# Designing a minibinder for an archaeal ferric-chelate reductase

The target is ferric-chelate reductase (NAD(P)H) from Archaea.

Target sequence: MEKLYHLLYPMRVLLISSSHAGKDNIMPAAWVFPLSFDPPLFGAAISKKRFSYSLIHDSKAYAINTVASGMEKGMWLCGSKTGKDMDKFKEAGWKKENGKKTVLIADAPVSIECEVVDEYAAGDHIIFVGKAINVVKRREAKGLYHRGGEELEAI

Starting binder: MSEEEYQAIRNALKDELFAIWSKLEKSKDKAEKEAYVRQLRAIKAQLRPLFEQGDENAAEAGDPDAYIHGDPSLPDFNSLFLAETDKLFDKAAQ

Here is the predicted structure of the unmutated complex.
Amino acid sequence: MEKLYHLLYPMRVLLISSSHAGKDNIMPAAWVFPLSFDPPLFGAAISKKRFSYSLIHDSKAYAINTVASGMEKGMWLCGSKTGKDMDKFKEAGWKKENGKKTVLIADAPVSIECEVVDEYAAGDHIIFVGKAINVVKRREAKGLYHRGGEELEAI
Amino acid sequence: MSEEEYQAIRNALKDELFAIWSKLEKSKDKAEKEAYVRQLRAIKAQLRPLFEQGDENAAEAGDPDAYIHGDPSLPDFNSLFLAETDKLFDKAAQ
């Protein structure tokens, strides 16, 4: 089957953090998008097969964390291993920051903490609609983009 | 071999890869760094066909997500991982 989403590259790579019942997770994601200016809404398309799905669904919160150059190893680790049986913050070497409803990645240039206000089934993914309730801007950094195929680029 | 058995092997190789990667980052000796890069490349050479086998099994099952393990929500994660880490490991040995 043709991968039609390739036609929309480049896409920004982000890290979705979430927390519920004493368990945290960090998941690399590219299908994260702004939806509304007022109120400030974002969407994150996430498969029900991901550990993050259950954490986000049950906590009604997630955070969008930008990725800077130098964070690639942690990003690959977070995508390669399940968070069910490990502390992704420790394994990636990143400091956890507690937000209002979920966990943030303190090493990230920007964190946008979202409260889930709606969920929509969209084929094999769920769109979590999140209202931004907390924004932490720590530093300026180039964004990391998936250019399609086998390339990432800092822009 | 069952997909569970393939996944156990893939997980063990990933664990080894990240452990050696951490050693590479801590190393200050060029010859030692080069040895770690060779080990990382050998692990990735073992992972590549195992990722391809997972893709083939998922296609035969008619479920593209049947054999995805880990927490990616980044399409083409495995192929991107292999290609980008080739670049990173080469730079880290310099």

All structures and outcomes here are computed predictions, not measurements.

## Helix 3 and the loop before it

What happens when helix 3 of the binder receives F81V+L88Q? The predicted effect is strongly negative, and the variant cannot be placed reliably on the target. F81 lies against target W76, whereas L88 has no lasting contact. Valine probably covers that broad indole ring poorly, although the glutamine may also contribute.

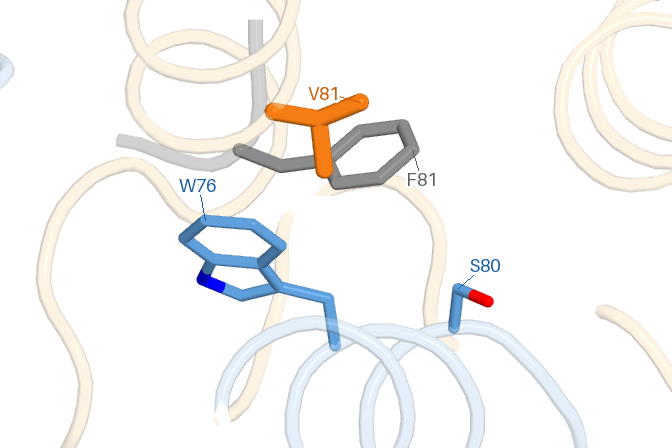
F81V near target W76 and S80, with the old side chain gray, the new one orange and target residues blue. The close-ups each come from a single predicted structure, whose polar contacts are dashed; only those that persist from model to model count as bonds in the text.

How does the starting design take G70A+D76Y+E84L? This step is predicted to impair binding and leaves the pose uncertain. Loop residue D76 forms a salt bridge with target K3 and hydrogen bonds with target Y5 and H6, and tyrosine removes its charge. Leucine strips the polar side chain from E84, beside target L152, while alanine may restrict the loop at G70. Any of these could matter.

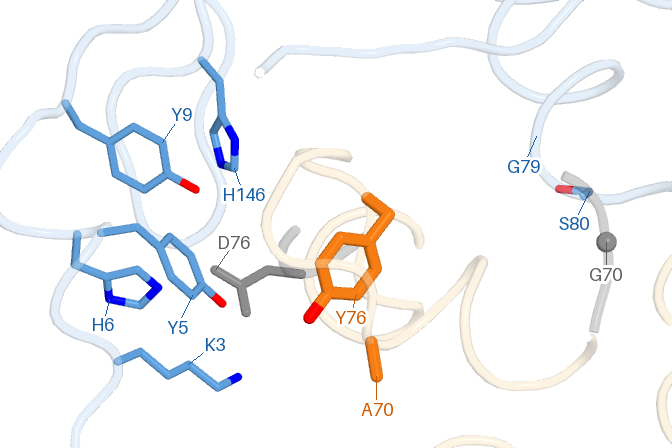
D76Y and G70A, overlaid on the earlier pose, with target K3, Y5, H6, G79 and S80.

What about I68T+L74I, both in the loop? They are predicted to improve binding, and the variant becomes the running best. I68 merely rests against target R50, but threonine's hydroxyl hydrogen-bonds to it. I74 keeps leucine's contact with target V13 and trades target A30 for P28 and A29. Both a polar group beside arginine and a reshaped hydrophobic contact are plausible gains.

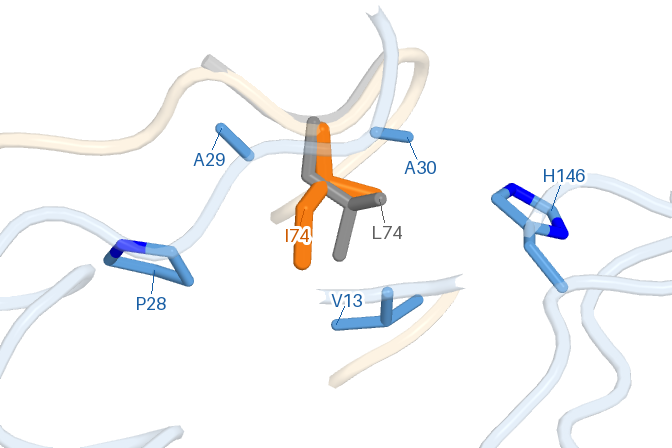
L74I among target V13, P28, A29 and A30.

## The surface around target W76

Where does E25K+P72V+E84L take the running best? The predicted effect is negative. In helix 1, E25 forms a salt bridge with target K73, which a like-charged lysine cannot keep. V72 retains its backbone hydrogen bond to target R50 but no longer nestles against that residue. L84 gains contact with target E72, M75 and W76, yet loses the hydrogen bond to the backbone of target L152. The lost polar interactions may outweigh the added packing.

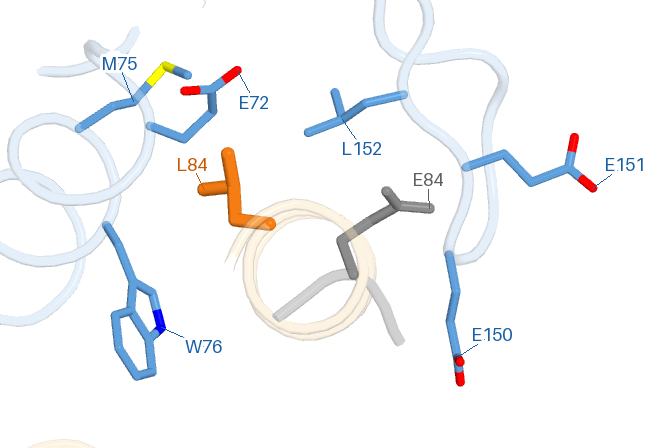
E84L with target E72, M75, W76 and L152.

What follows from F18I+L88F? Predicted binding is severely impaired, and no dependable pose emerges. F18, in helix 1, spreads across target W76, L77, S80 and K81, while L88 now touches target E72. Isoleucine may be too compact to replace the flat ring, or phenylalanine too bulky at the edge; this step cannot separate the two.

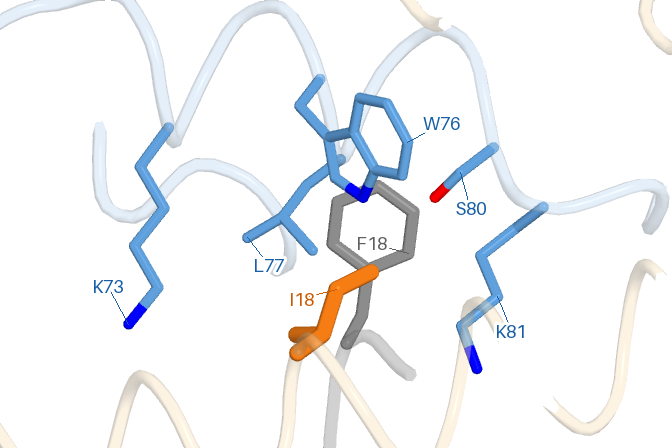
F18I beside target W76, L77, S80 and K81.

How does H69F+L80I fare? Its predicted effect is strongly negative. Loop residue 69 moves from target T82 to S80. In helix 3, I80 keeps target W76, H146, E150 and L152 but loses E151, and binder P75 loses a backbone hydrogen bond to target H146. These modest changes do not fully explain so large a drop, though isoleucine's branch near the backbone may fit less well than leucine.

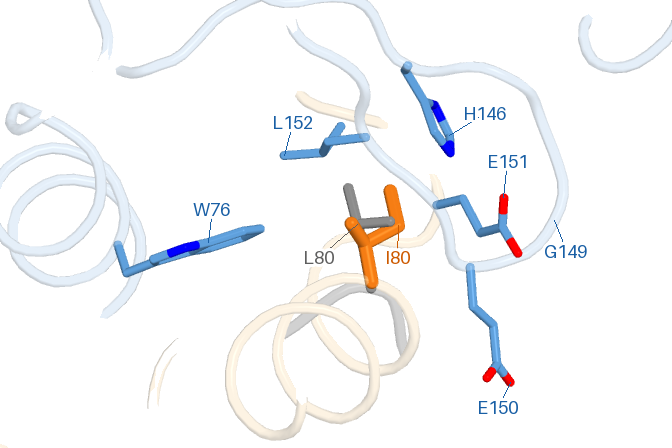
L80I with target W76, H146, E150, E151 and L152.

And S79N+L80W, side by side in helix 3? They are predicted to impair binding greatly. N79 only grazes target E150, where serine sat closely. W80 keeps target W76 and L152 but loses H146, E150 and E151. Farther off, binder D71 loses its hydrogen bonds to target N25 and G79, suggesting that a poor fit here shifts the loop too.

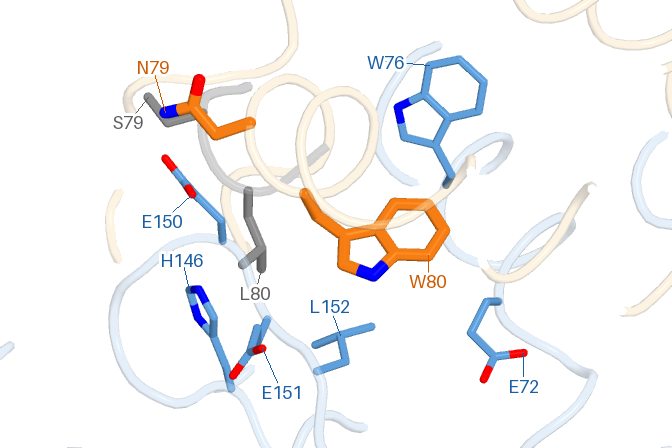
L80W and S79N near target W76, H146, E150 and L152.

## The loop and its neighbours

What does P72A+S73Q+E84N do? It is predicted to improve binding, so all three mutations carry forward. Q73 preserves serine's backbone hydrogen bonds with target P28 and A30. Its longer side chain also reaches target I46 and hydrogen-bonds to target R50, H125 and the backbone of S47. A72 trades target R50 and G79 for P28, and N84 bonds to the backbones of target E150 and L152. Glutamine's reach is an appealing explanation, but it is not tested alone.

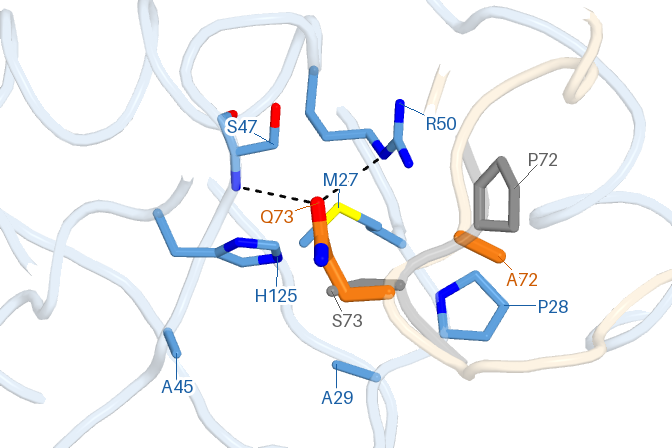
S73Q and P72A with target M27, P28, A29, S47, R50 and H125.

Next, what comes of D15E+D65Y+F77Y? The predicted effect is negative. E15, in helix 1, keeps the salt bridge to target K81, and Y77, in helix 3, adds hydrogen bonds to target S80 and the backbone of W76. In the loop, however, Y65 gives up aspartate's hydrogen bond to target S47 and salt bridge to target R50, simply leaning on target R50 and H125. Losing that charge may cost more than the new bonds return.

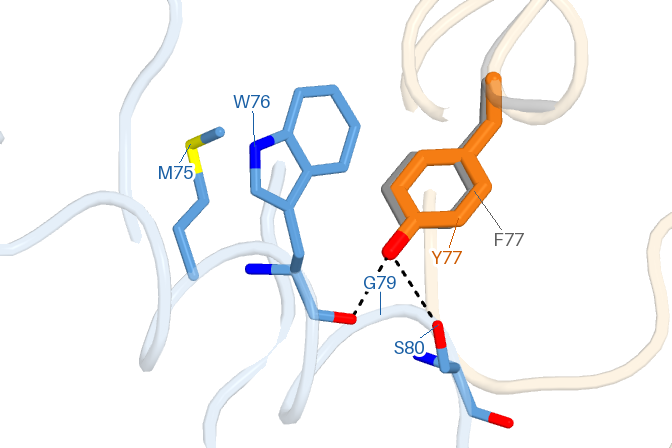
F77Y with target M75, W76, G79 and S80.

How does the design respond to S22K+D71Q+A72L? Binding is predicted to be heavily impaired. Neutral Q71 still bonds to target N25 and adds T82, but loses the salt bridge to target K88 and the backbone bond to target G79. K22, in helix 1, abandons serine's hydrogen bond to target K73, as expected between lysines. L72 swaps target P28 for a backbone bond to target R50. Both charge changes probably suit this lysine-rich surface poorly.

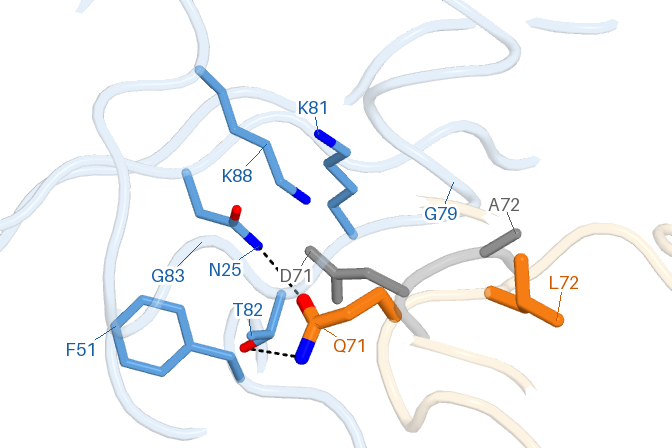
D71Q and A72L with target N25, G79, T82 and K88.

What is the effect of F18Y+D76L+L80R? It is predicted to be strongly negative, with no trustworthy placement of the binder. Y18 brings a hydroxyl toward the patch around target W76 and L77. L76 cannot pair with target K3 or H6 as aspartate does, and R80 puts a charge where leucine meets target W76 and L152. Each is a reasonable suspect.

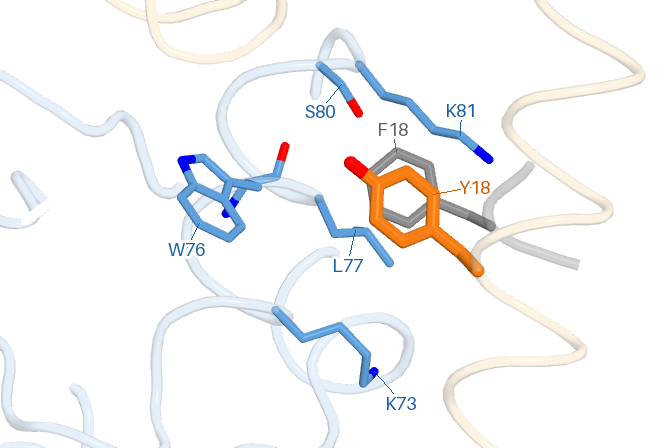
F18Y near target K73, W76, L77 and S80.

Suppose the mutations are D65F+F81Y: what then? They are predicted to impair binding. Y81 still lies against target W76, but F65 touches only target H125, losing target S47, K49 and R50. As with tyrosine earlier, a ring replaces the acid at position 65, which strengthens the suspicion that its charge matters.

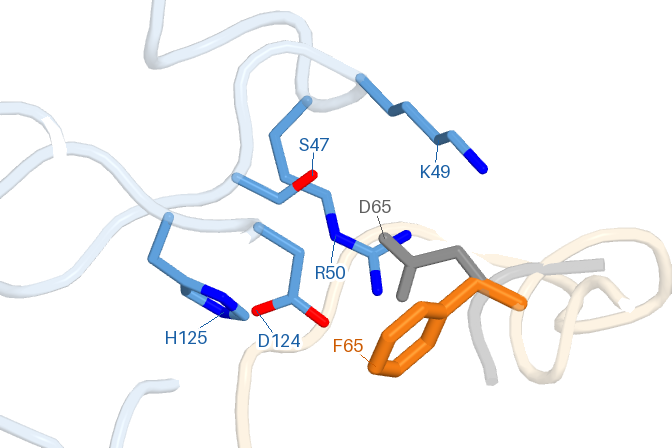
D65F with target S47, K49, R50 and H125.

And if they are S22N+D65E? The predicted effect is positive, giving a new running best. N22 keeps the hydrogen bond to target K73, and E65 keeps the hydrogen bond to target S47, the contact with K49 and the salt bridge to R50. Longer side chains might offer better geometry, but the unchanged contacts do not explain the gain.

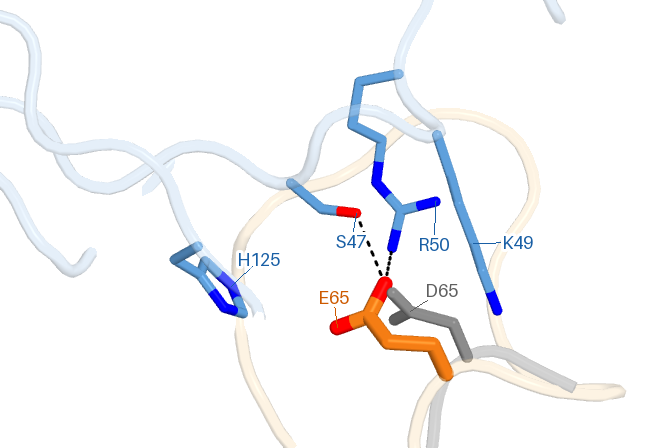
D65E with target S47, K49, R50 and H125.

## The rim near target S80

What does K14A+H69Y bring? Predicted binding is essentially unchanged, and neither mutation is kept. Alanine removes the hydrogen bond from helix 1 to target S80, while Y69 settles against that same serine. Either the effects cancel or both are small.

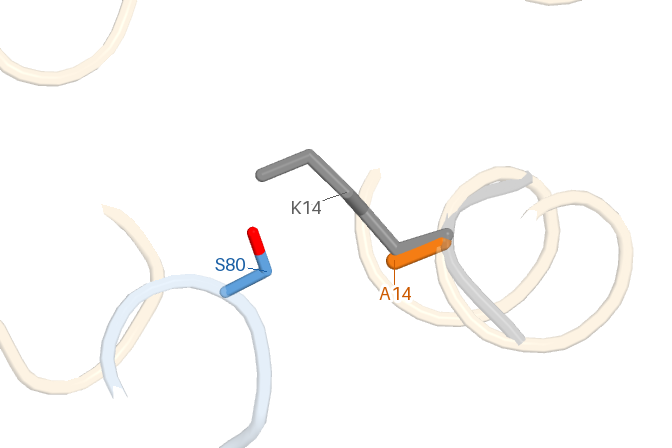
K14A beside target S80.

How about S2T+K14A+Q53E? The predicted effect is neutral, and the running best stays. Position 2, near the binder's N-terminus, and position 53, in helix 2, remain clear of the target. A14 again gives up the bond to target S80, this time without Y69, so that bond appears dispensable.

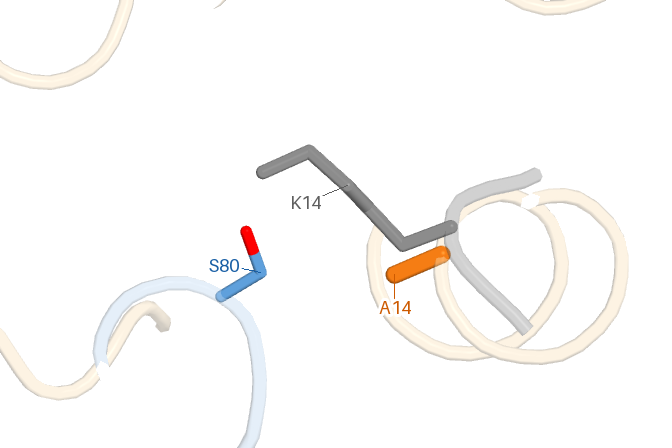
K14A and target S80.

What results from R10H+K14A+E56K? This step is predicted to improve binding, and it is carried forward. The new residues do little directly: H10 and A14, in helix 1, just brush target S80 and K81 respectively, and K56, in helix 2, stays away. Elsewhere, binder T68 bonds to target R50 and binder D71 to the backbone of target F51, while other contacts lapse. Given the neutral K14A steps, an indirect effect of R10H or E56K seems plausible.

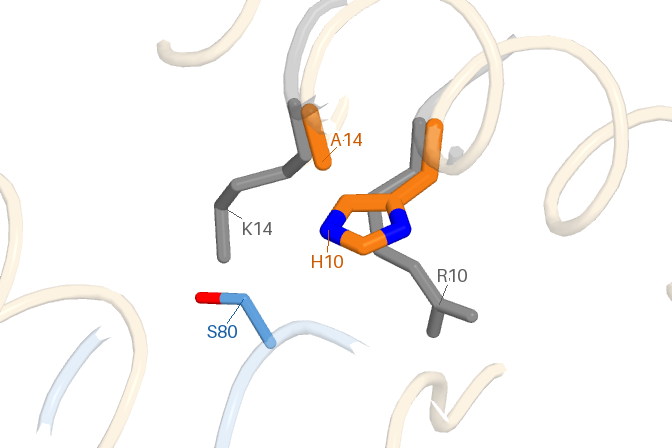
K14A and R10H near target S80.

What does S2T+N11K+H69Y do to that design? Its predicted effect is positive, and it becomes the running best. Y69 rests on target T82, which binder D71 also regains, along with a bond to the backbone of target G83. K11, in helix 1, only skims target D85, though their opposite charges may help. T2 makes no contact. Since H69Y appeared in a neutral step, any benefit from it may depend on its surroundings.

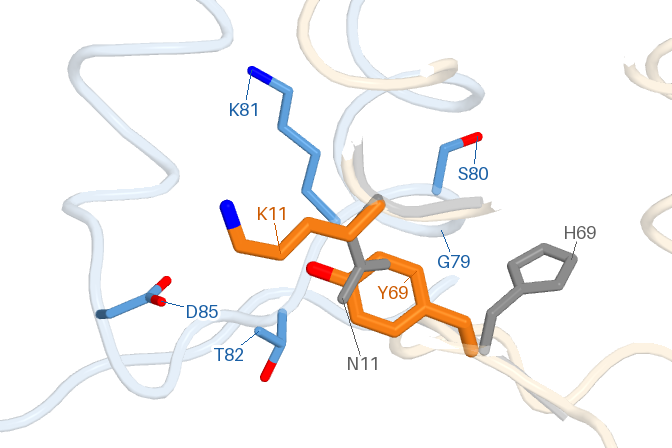
H69Y and N11K with target S80, K81, T82 and D85.

How does T68Q+A72S+L88M compare? It is predicted to make no real difference and is not kept. Q68 loses threonine's faint contact with target R50, and S72 sits against target G79 as alanine does. M88 extends from target E72 to K73 and W76, but the loop loosens around target A30, perhaps offsetting that gain.

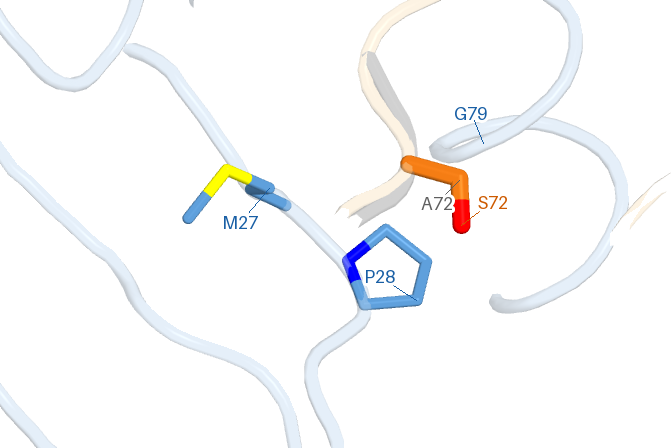
A72S with target M27, P28 and G79.

## What this target wants

The best design overall is the one produced by S2T+N11K+H69Y, with a confidently modelled interface and far better predicted binding than the start.

Final binder: MTEEEYQAIHKALADELFAIWNKLEKSKDKAEKEAYVRQLRAIKAQLRPLFEQGDKNAAEAGDPEAYTYGDAQIPDFNSLFLANTDKLFDKAAQ

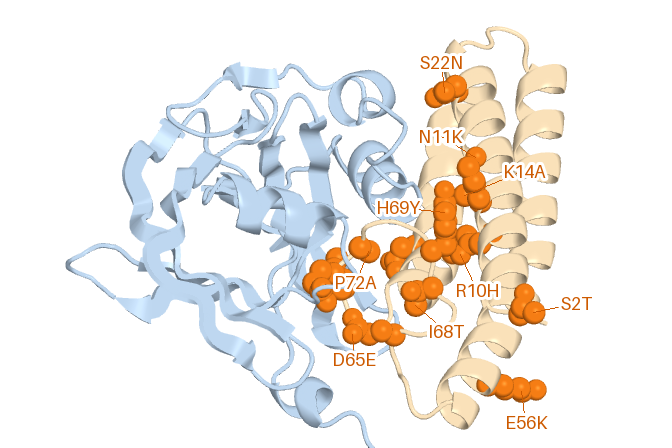
The final complex, with the target pale blue, the binder pale orange and side chains that differ from the start as orange spheres.

Because mutations always came in groups, the preferences at single positions are inferences. The predictions favor hydrophobic cover for target W76, supplied by binder F18, F77, L80 and F81. Shape seems important: every step replacing F18 or L80 fares much worse, even with similar side chains.

In the binder's loop, they favor small residues at 72, glutamine at 73 to reach target S47 and H125, and hydrophobic I74 and P75 against target V13 and W31.

Around this core, the predictions favor binder acids facing target lysines: D15 at K81, E25 at K73, D63 and E65 at K49, D71 at K88 and D76 at K3. Position 65 probably needs its acid, although in the final model it has lost the salt bridge to target R50 and lies near the like-charged target D124. Neutral hydrogen bonders suit binder positions 22 and 84, which face target K73 and the backbone of target E150.

The changes to avoid, by these predictions, are removing the acid at binder position 65, 71 or 76, placing lysine opposite target K73, and putting leucine at binder position 84.